# Mutating a minibinder against a RusA endonuclease

The target is the RusA family crossover junction endodeoxyribonuclease from Phascolarctobacterium.

Target sequence: MNKLKFTVPGEPCAQGRPRFTTRGGYAQAVDPAKSRNQKAFIRYIATDAAKRQGWNYTDKALSVEITAVLSVPKSKPKKWKKAALEGGVRPTKKPDCDNIFKLITDAMSGVIYADDKQIVSCSVRKVYGEEPYTEVQIKEMLTNE

Starting binder sequence: QNPSYEYRKNLLRVRYKGILREFAVLKTLRQYADKKGDFVLEMIGMDKDGKVYEIKATASEKEVKYELRLLN

Here is the predicted structure of the unmutated complex.
């Protein structure tokens, strides 16, 4: 089974909302520079992981699982922080799951797989952890799965 | 909750000066865009020999560069 797993260090981020500018009398969408360069970082890590793990191009259906681990807020009471680390409290703040998914899949599109339409199953979950990171797992779906 | 489990899951692998290096990321120090607009991530990491480094990753559309500084 073709499978890829990697982690992106740092606080989970989301794709920024495109800014629209008017130039020559019409609007154009422009990604923020922060989002573009963060996608470049993710792409670098994913590409390296693909090479090291023997990920092979496939035209088959894919499943994508993402776990976004957010930093526990420093201002919270010690009891709250312990509950957060044990999974008793989940992040109910930005970034939103759909925006996390969009950032990660945009970074991988055209490099790890050809087109997002290959993704037939996906999940994104947000949890707290002692150190922030994003775990991404991609696997080829078999027909009887 | 075990920190060793977290460090194992949060591994950073980089090619630095032609050599593949691997670090367990122990702490995220700073995450920002620099004045050029590049994405910067500063971390503390430990290699398999227990040596501890300050690690700075700087990403642009062309490349990701790493700077390592031994702390112990």

All structures and binding outcomes here are computed predictions, not measurements.

## 1. Asparagine 10 to alanine, threonine 28 to isoleucine

Mutating binder asparagine 10 to alanine and threonine 28 to isoleucine is predicted to be beneficial, and both are kept. On strand 2, Ile28 retains the backbone hydrogen bond to target Glu131 and extends its packing from target Pro132 to Pro9 and Gly10. Binder Ala10 and Val25 also gain contact with that Pro9. Better nonpolar coverage probably helps, though neither mutation is tested alone.

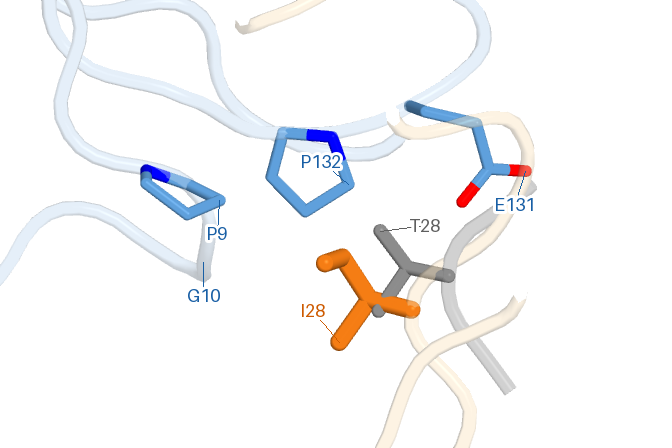
Threonine 28 to isoleucine, with the old side chain gray, the new orange, and target Pro9, Gly10, Glu131 and Pro132 blue. These views use one predicted model apiece and draw its polar contacts as dashes; some don't hold up in repeat predictions, and the text doesn't count them.

## 2. Arginine 8 to alanine, valine 14 to methionine

With arginine 8 to alanine and valine 14 to methionine, predicted affinity is far lower than for the best design so far. No reliable complex emerges. Loop residue Arg8 only grazes target Tyr133, and Val14 on strand 1 has no consistent partner, so the contacts do not explain the loss.

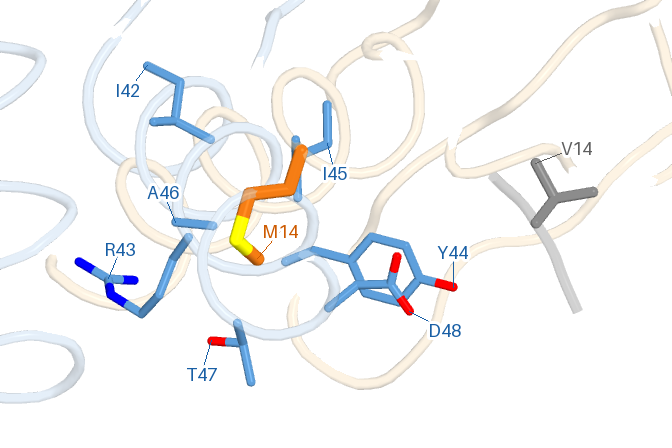
Valine 14 to methionine, overlaid on the earlier pose beside target Ile42 through Asp48.

## 3. Arginine 13 to proline

The predicted effect of arginine 13 to proline, on strand 1, is negative. Proline removes a positive charge near target Arg52 and rests against target Asp48, but the binder shifts. Its Arg15 and Glu22 gain interactions with target Tyr44 and Arg52, while its Ala10 leaves target Pro9 and Tyr133 and its Leu11 loses a backbone hydrogen bond to target Thr7. The losses apparently outweigh the gains.

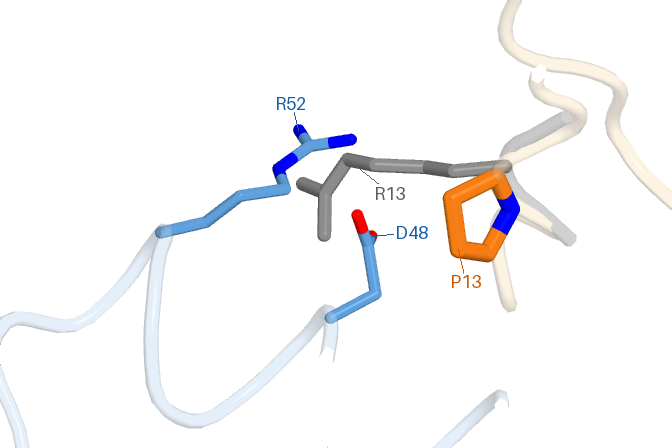
Arginine 13 to proline, with target Asp48 and Arg52.

## 4. Aspartate 38 to serine, leucine 41 to arginine

The strand 3 mutant combining aspartate 38 to serine and leucine 41 to arginine is far inferior by the score, and its placement is uncertain. Binder Asp38 is peripheral, but Leu41 sits against target Pro9, Gly10 and Phe41. Forcing a charge into that nonpolar patch is the likelier cause.

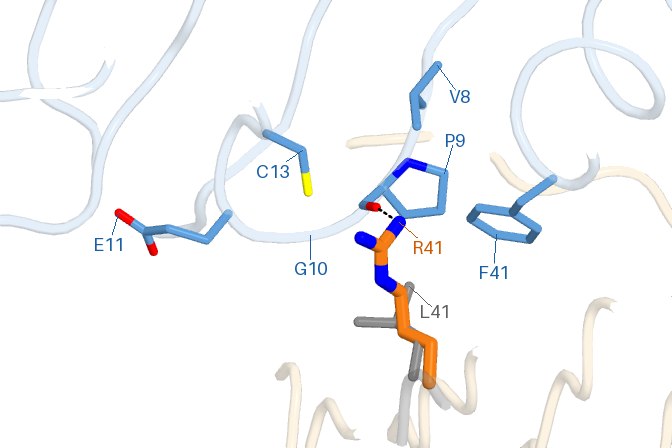
Leucine 41 to arginine, with target residues including Pro9, Gly10 and Phe41.

## 5. Phenylalanine 39 to methionine, glutamate 61 to arginine

Together, phenylalanine 39 to methionine and glutamate 61 to arginine are predicted to be deleterious. On strand 3, methionine still reaches target Phe41 but lacks the ring's contacts with target Asn37 and Gln38. In the binder's loop, Arg61 replaces a salt bridge to target Arg36 with neighboring like charges. Either change could contribute.

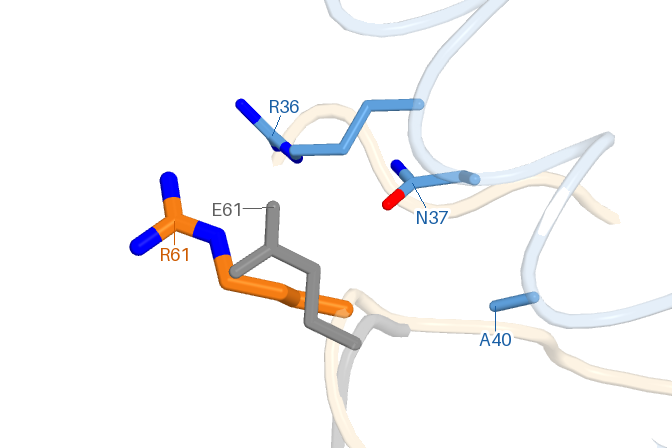
Glutamate 61 to arginine, with target Arg36, Asn37 and Ala40.

## 6. Lysine 27 to leucine, alanine 57 to glycine

Predicted affinity is much lower after lysine 27 to leucine and alanine 57 to glycine, with no dependable binding mode. Leucine cannot reproduce the salt bridge from Lys27, on strand 2, to target Glu131. Ala57 only brushes target Phe41, but a flexible glycine may loosen strand 4.

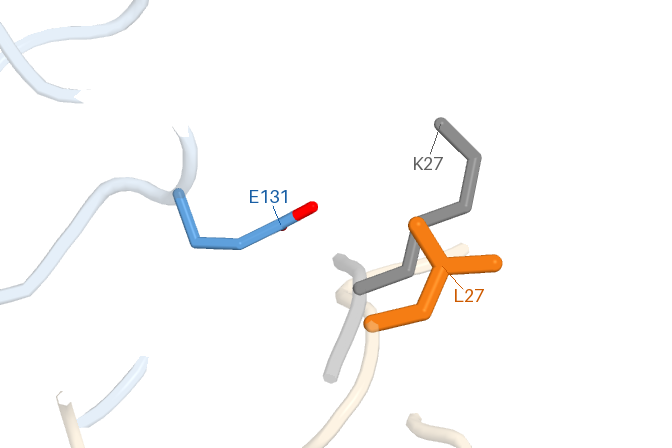
Lysine 27 to leucine, beside target Glu131.

## 7. Lysine 27 to phenylalanine, alanine 59 to threonine

Pairing lysine 27 to phenylalanine with alanine 59 to threonine has a strongly negative predicted effect. Again the binder cannot be placed reliably, and again the charge partner of target Glu131 is missing, suggesting that lysine matters. However, a branched threonine on strand 4 might also crowd target Phe41, which Ala59 contacts.

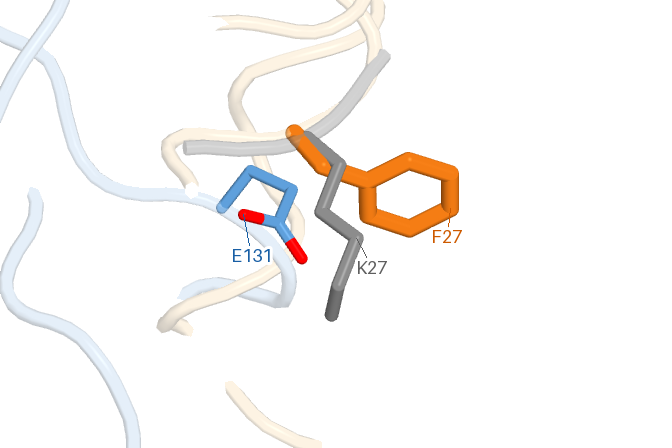
Lysine 27 to phenylalanine, overlaid on the earlier pose near target Glu131.

## 8. Aspartate 38 to asparagine, tyrosine 66 to phenylalanine

The mutant with aspartate 38 to asparagine and tyrosine 66 to phenylalanine is superior by the score and becomes the best design so far. Asn38 remains marginal to target Asn37, and the strand 5 ring still meets target Tyr44 without its hydroxyl. The gains appear at binder Arg13, which adds a backbone hydrogen bond to target Tyr44 and packing against target Asp48. The binder may settle more closely against this helix, through either mutation.

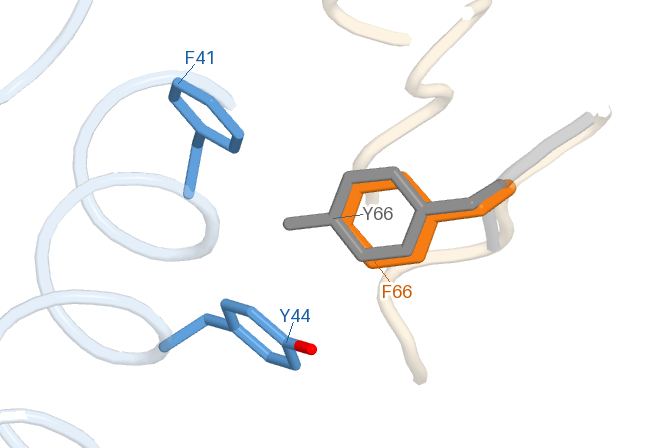
Tyrosine 66 to phenylalanine, with target Phe41 and Tyr44.

## 9. Alanine 57 to leucine, glutamate 61 to phenylalanine

Changing alanine 57 to leucine and glutamate 61 to phenylalanine is predicted to be highly deleterious. Leu57 gains packing against target Phe41, but binder Val64 loses it. Phe61 preserves the backbone hydrogen bond to target Asn37 while giving up the salt bridge to target Arg36. As in mutant 5, the missing acid is a plausible cost.

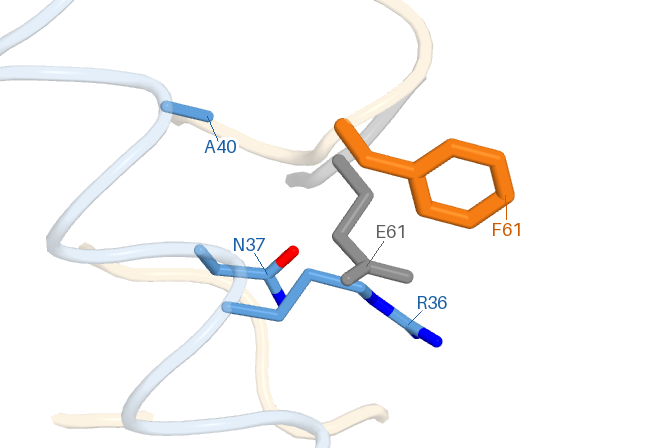
Glutamate 61 to phenylalanine, with target Arg36, Asn37 and Ala40.

## 10. Lysine 9 to leucine, phenylalanine 66 to tyrosine

Lysine 9 to leucine, with the reversion of phenylalanine 66 to tyrosine, gives lower predicted affinity. Where the loop lysine skims target Thr7 and Glu131, leucine lies against target Glu131 and Tyr133. Tyr66 still meets target Tyr44. These contacts reveal no clear penalty, although the reversion may undo the gain of mutant 8.

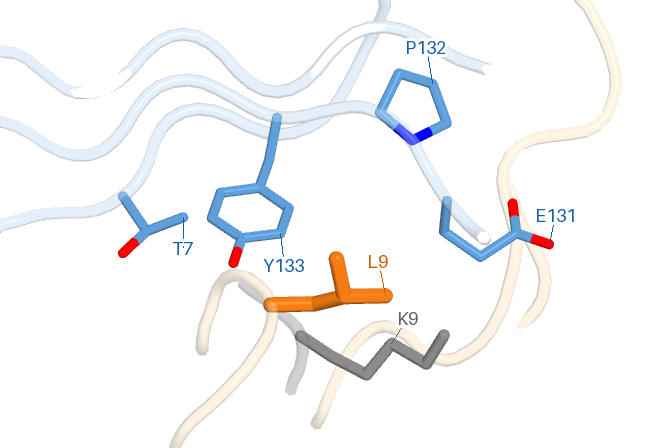
Lysine 9 to leucine, with target Thr7, Glu131, Pro132 and Tyr133.

## 11. Leucine 11 to valine, glutamate 22 to arginine

The combination of leucine 11 to valine and glutamate 22 to arginine is predicted to be roughly neutral and is not kept. Val11 preserves the backbone hydrogen bond to target Thr7, which requires no particular side chain. On strand 2, Arg22 abandons the salt bridge to target Arg52, so that bridge seems dispensable here, unless valine compensates.

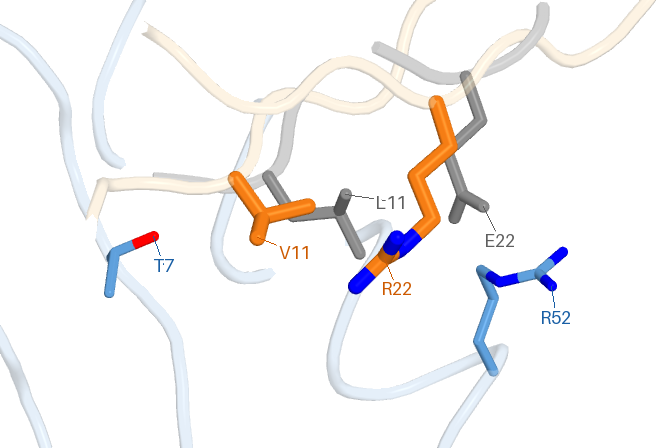
Leucine 11 to valine and glutamate 22 to arginine, with target Thr7 and Arg52.

## 12. Leucine 41 to threonine, serine 60 to threonine

For leucine 41 to threonine and serine 60 to threonine, the predicted effect is strongly negative. The shorter, polar Thr41 loses target Pro9 and Gly10 and scarcely reaches target Phe41, while binder Gln31 stops packing against target Glu11. Binder position 60 stays peripheral. Together with mutant 4, this suggests that the binder needs a sizable hydrophobic residue at 41.

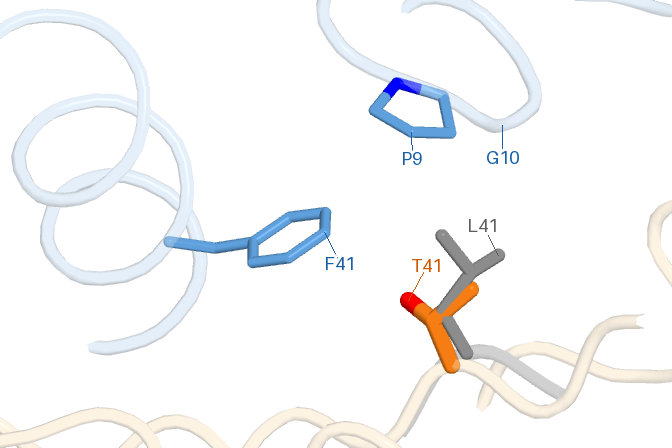
Leucine 41 to threonine, with target Pro9, Gly10 and Phe41.

## 13. Valine 14 to methionine, phenylalanine 66 to tyrosine

Valine 14 to methionine plus phenylalanine 66 to tyrosine is far inferior by the score and yields no trustworthy complex. Both original residues adjoin target Tyr44, Val14 only loosely. Mutant 2 shares both the methionine and the outcome, hinting that strand 1 accommodates it poorly, though it is never tested alone.

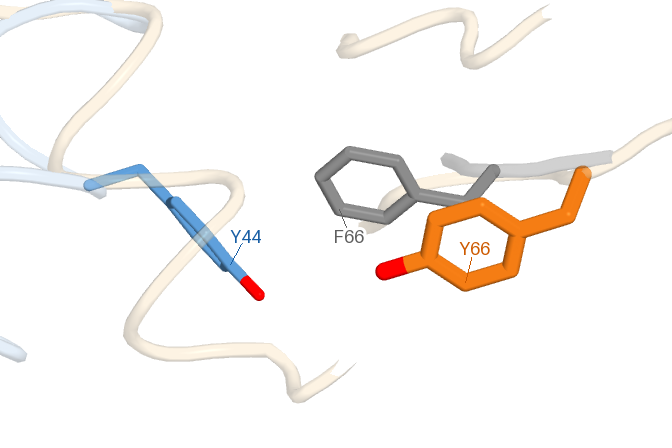
Phenylalanine 66 to tyrosine, overlaid on the earlier pose beside target Tyr44.

## 14. Arginine 13 to proline

Arginine 13 to proline gives higher predicted affinity this time and is carried forward. Proline forfeits a salt bridge to target Asp48 but removes the like charge near target Arg52. It keeps the backbone hydrogen bond to target Tyr44 and adds packing there. Binder Leu12 now reaches target Ile45, and binder Arg15 gains a backbone hydrogen bond to Tyr44, although binder Ala10 leaves target Pro9.

Only binder Asn38 and Phe66 distinguish this from mutant 3. They may seat strand 1 so that proline fits without moving the binder.

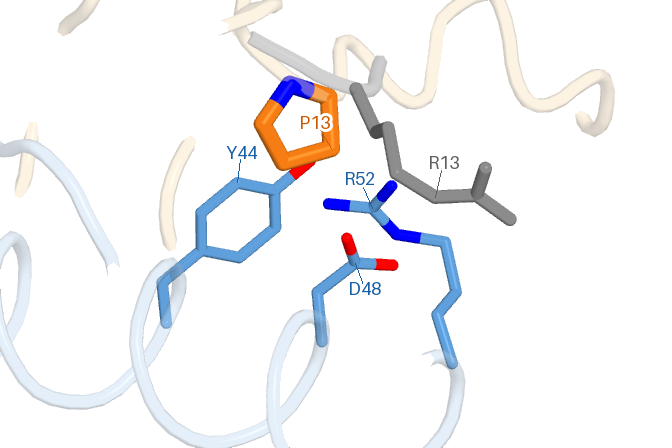
Arginine 13 to proline, with target Tyr44, Asp48 and Arg52.

## 15. Glutamate 22 to alanine, glutamine 31 to glutamate

On strand 2, glutamate 22 to alanine with glutamine 31 to glutamate is predicted to be deleterious. Ala22 loses the salt bridge to target Arg52. Glu31 still hydrogen bonds to the backbone of target Glu11 but no longer packs against it or target Gly10. Since mutant 11 tolerates losing the bridge, placing one acid beside another is the likelier problem.

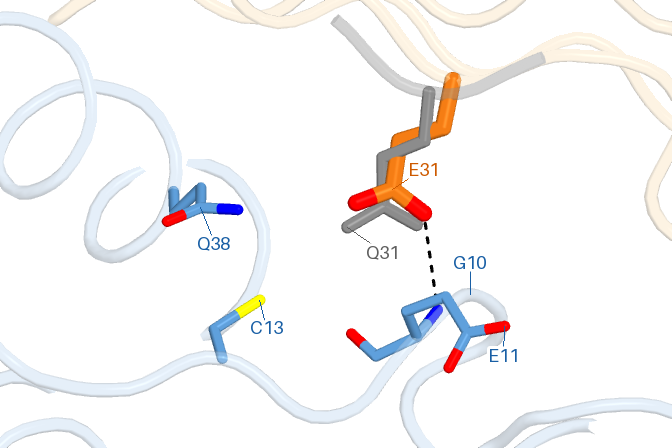
Glutamine 31 to glutamate, with target Gly10, Glu11, Cys13 and Gln38.

## 16. Alanine 59 to tyrosine, phenylalanine 66 to isoleucine

The mutant carrying alanine 59 to tyrosine and phenylalanine 66 to isoleucine is inferior by the score. Tyr59 extends beyond target Phe41 to Tyr44, Ile66 loses touch with that tyrosine, and the binder moves. Despite gains such as a salt bridge from binder Arg15 to target Asp48, binder Pro13 and Leu12 separate from target Tyr44 and Ile45, respectively. Redistributing bulk seems to disturb the fit along the helix.

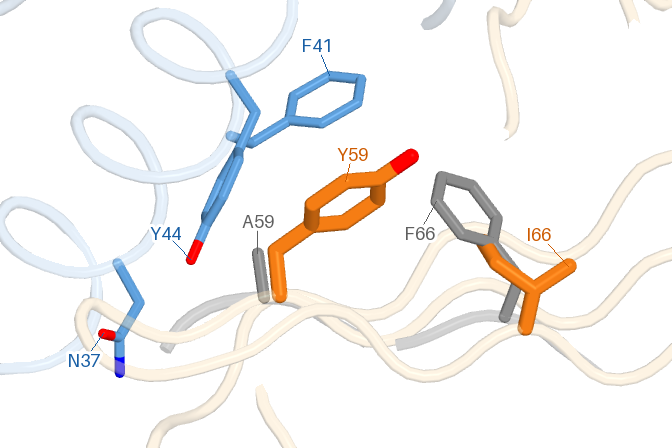
Alanine 59 to tyrosine and phenylalanine 66 to isoleucine, with target Asn37, Phe41 and Tyr44.

## The final design

Mutant 14 is the overall best, with a confidently modelled interface and far higher predicted affinity than the start. It carries asparagine 10 to alanine, arginine 13 to proline, threonine 28 to isoleucine, aspartate 38 to asparagine and tyrosine 66 to phenylalanine.

Final sequence: QNPSYEYRKALLPVRYKGILREFAVLKILRQYADKKGNFVLEMIGMDKDGKVYEIKATASEKEVKFELRLLN

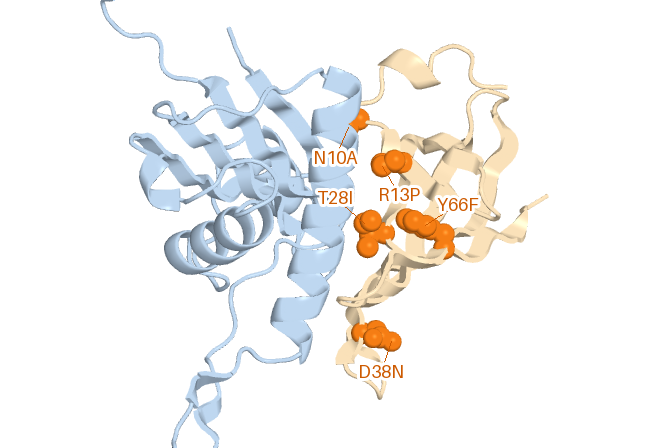
The final complex, with the target pale blue, the binder pale orange and the mutated side chains as orange spheres.

## What this target wants

The predictions favor nonpolar coverage of target Pro9, Gly10 and Phe41, supplied chiefly by binder Ile28, Phe39 and Leu41, with small alanines at binder positions 57 and 59. Around target Tyr44 they favor binder Val64, Phe66 and Pro13, the proline helping only with Asn38 and Phe66 present. They also favor complementary charges, binder Lys27 for target Glu131 and binder Glu61 for target Arg36, and a neutral binder Gln31 beside target Glu11.

The predictions disfavor binders with a polar or charged residue at 41, methionine at 14, an acid at 31, added bulk at 57 or 59, or no salt bridge from 27 or 61. These cautions come from paired mutations, so each residue's share remains an inference.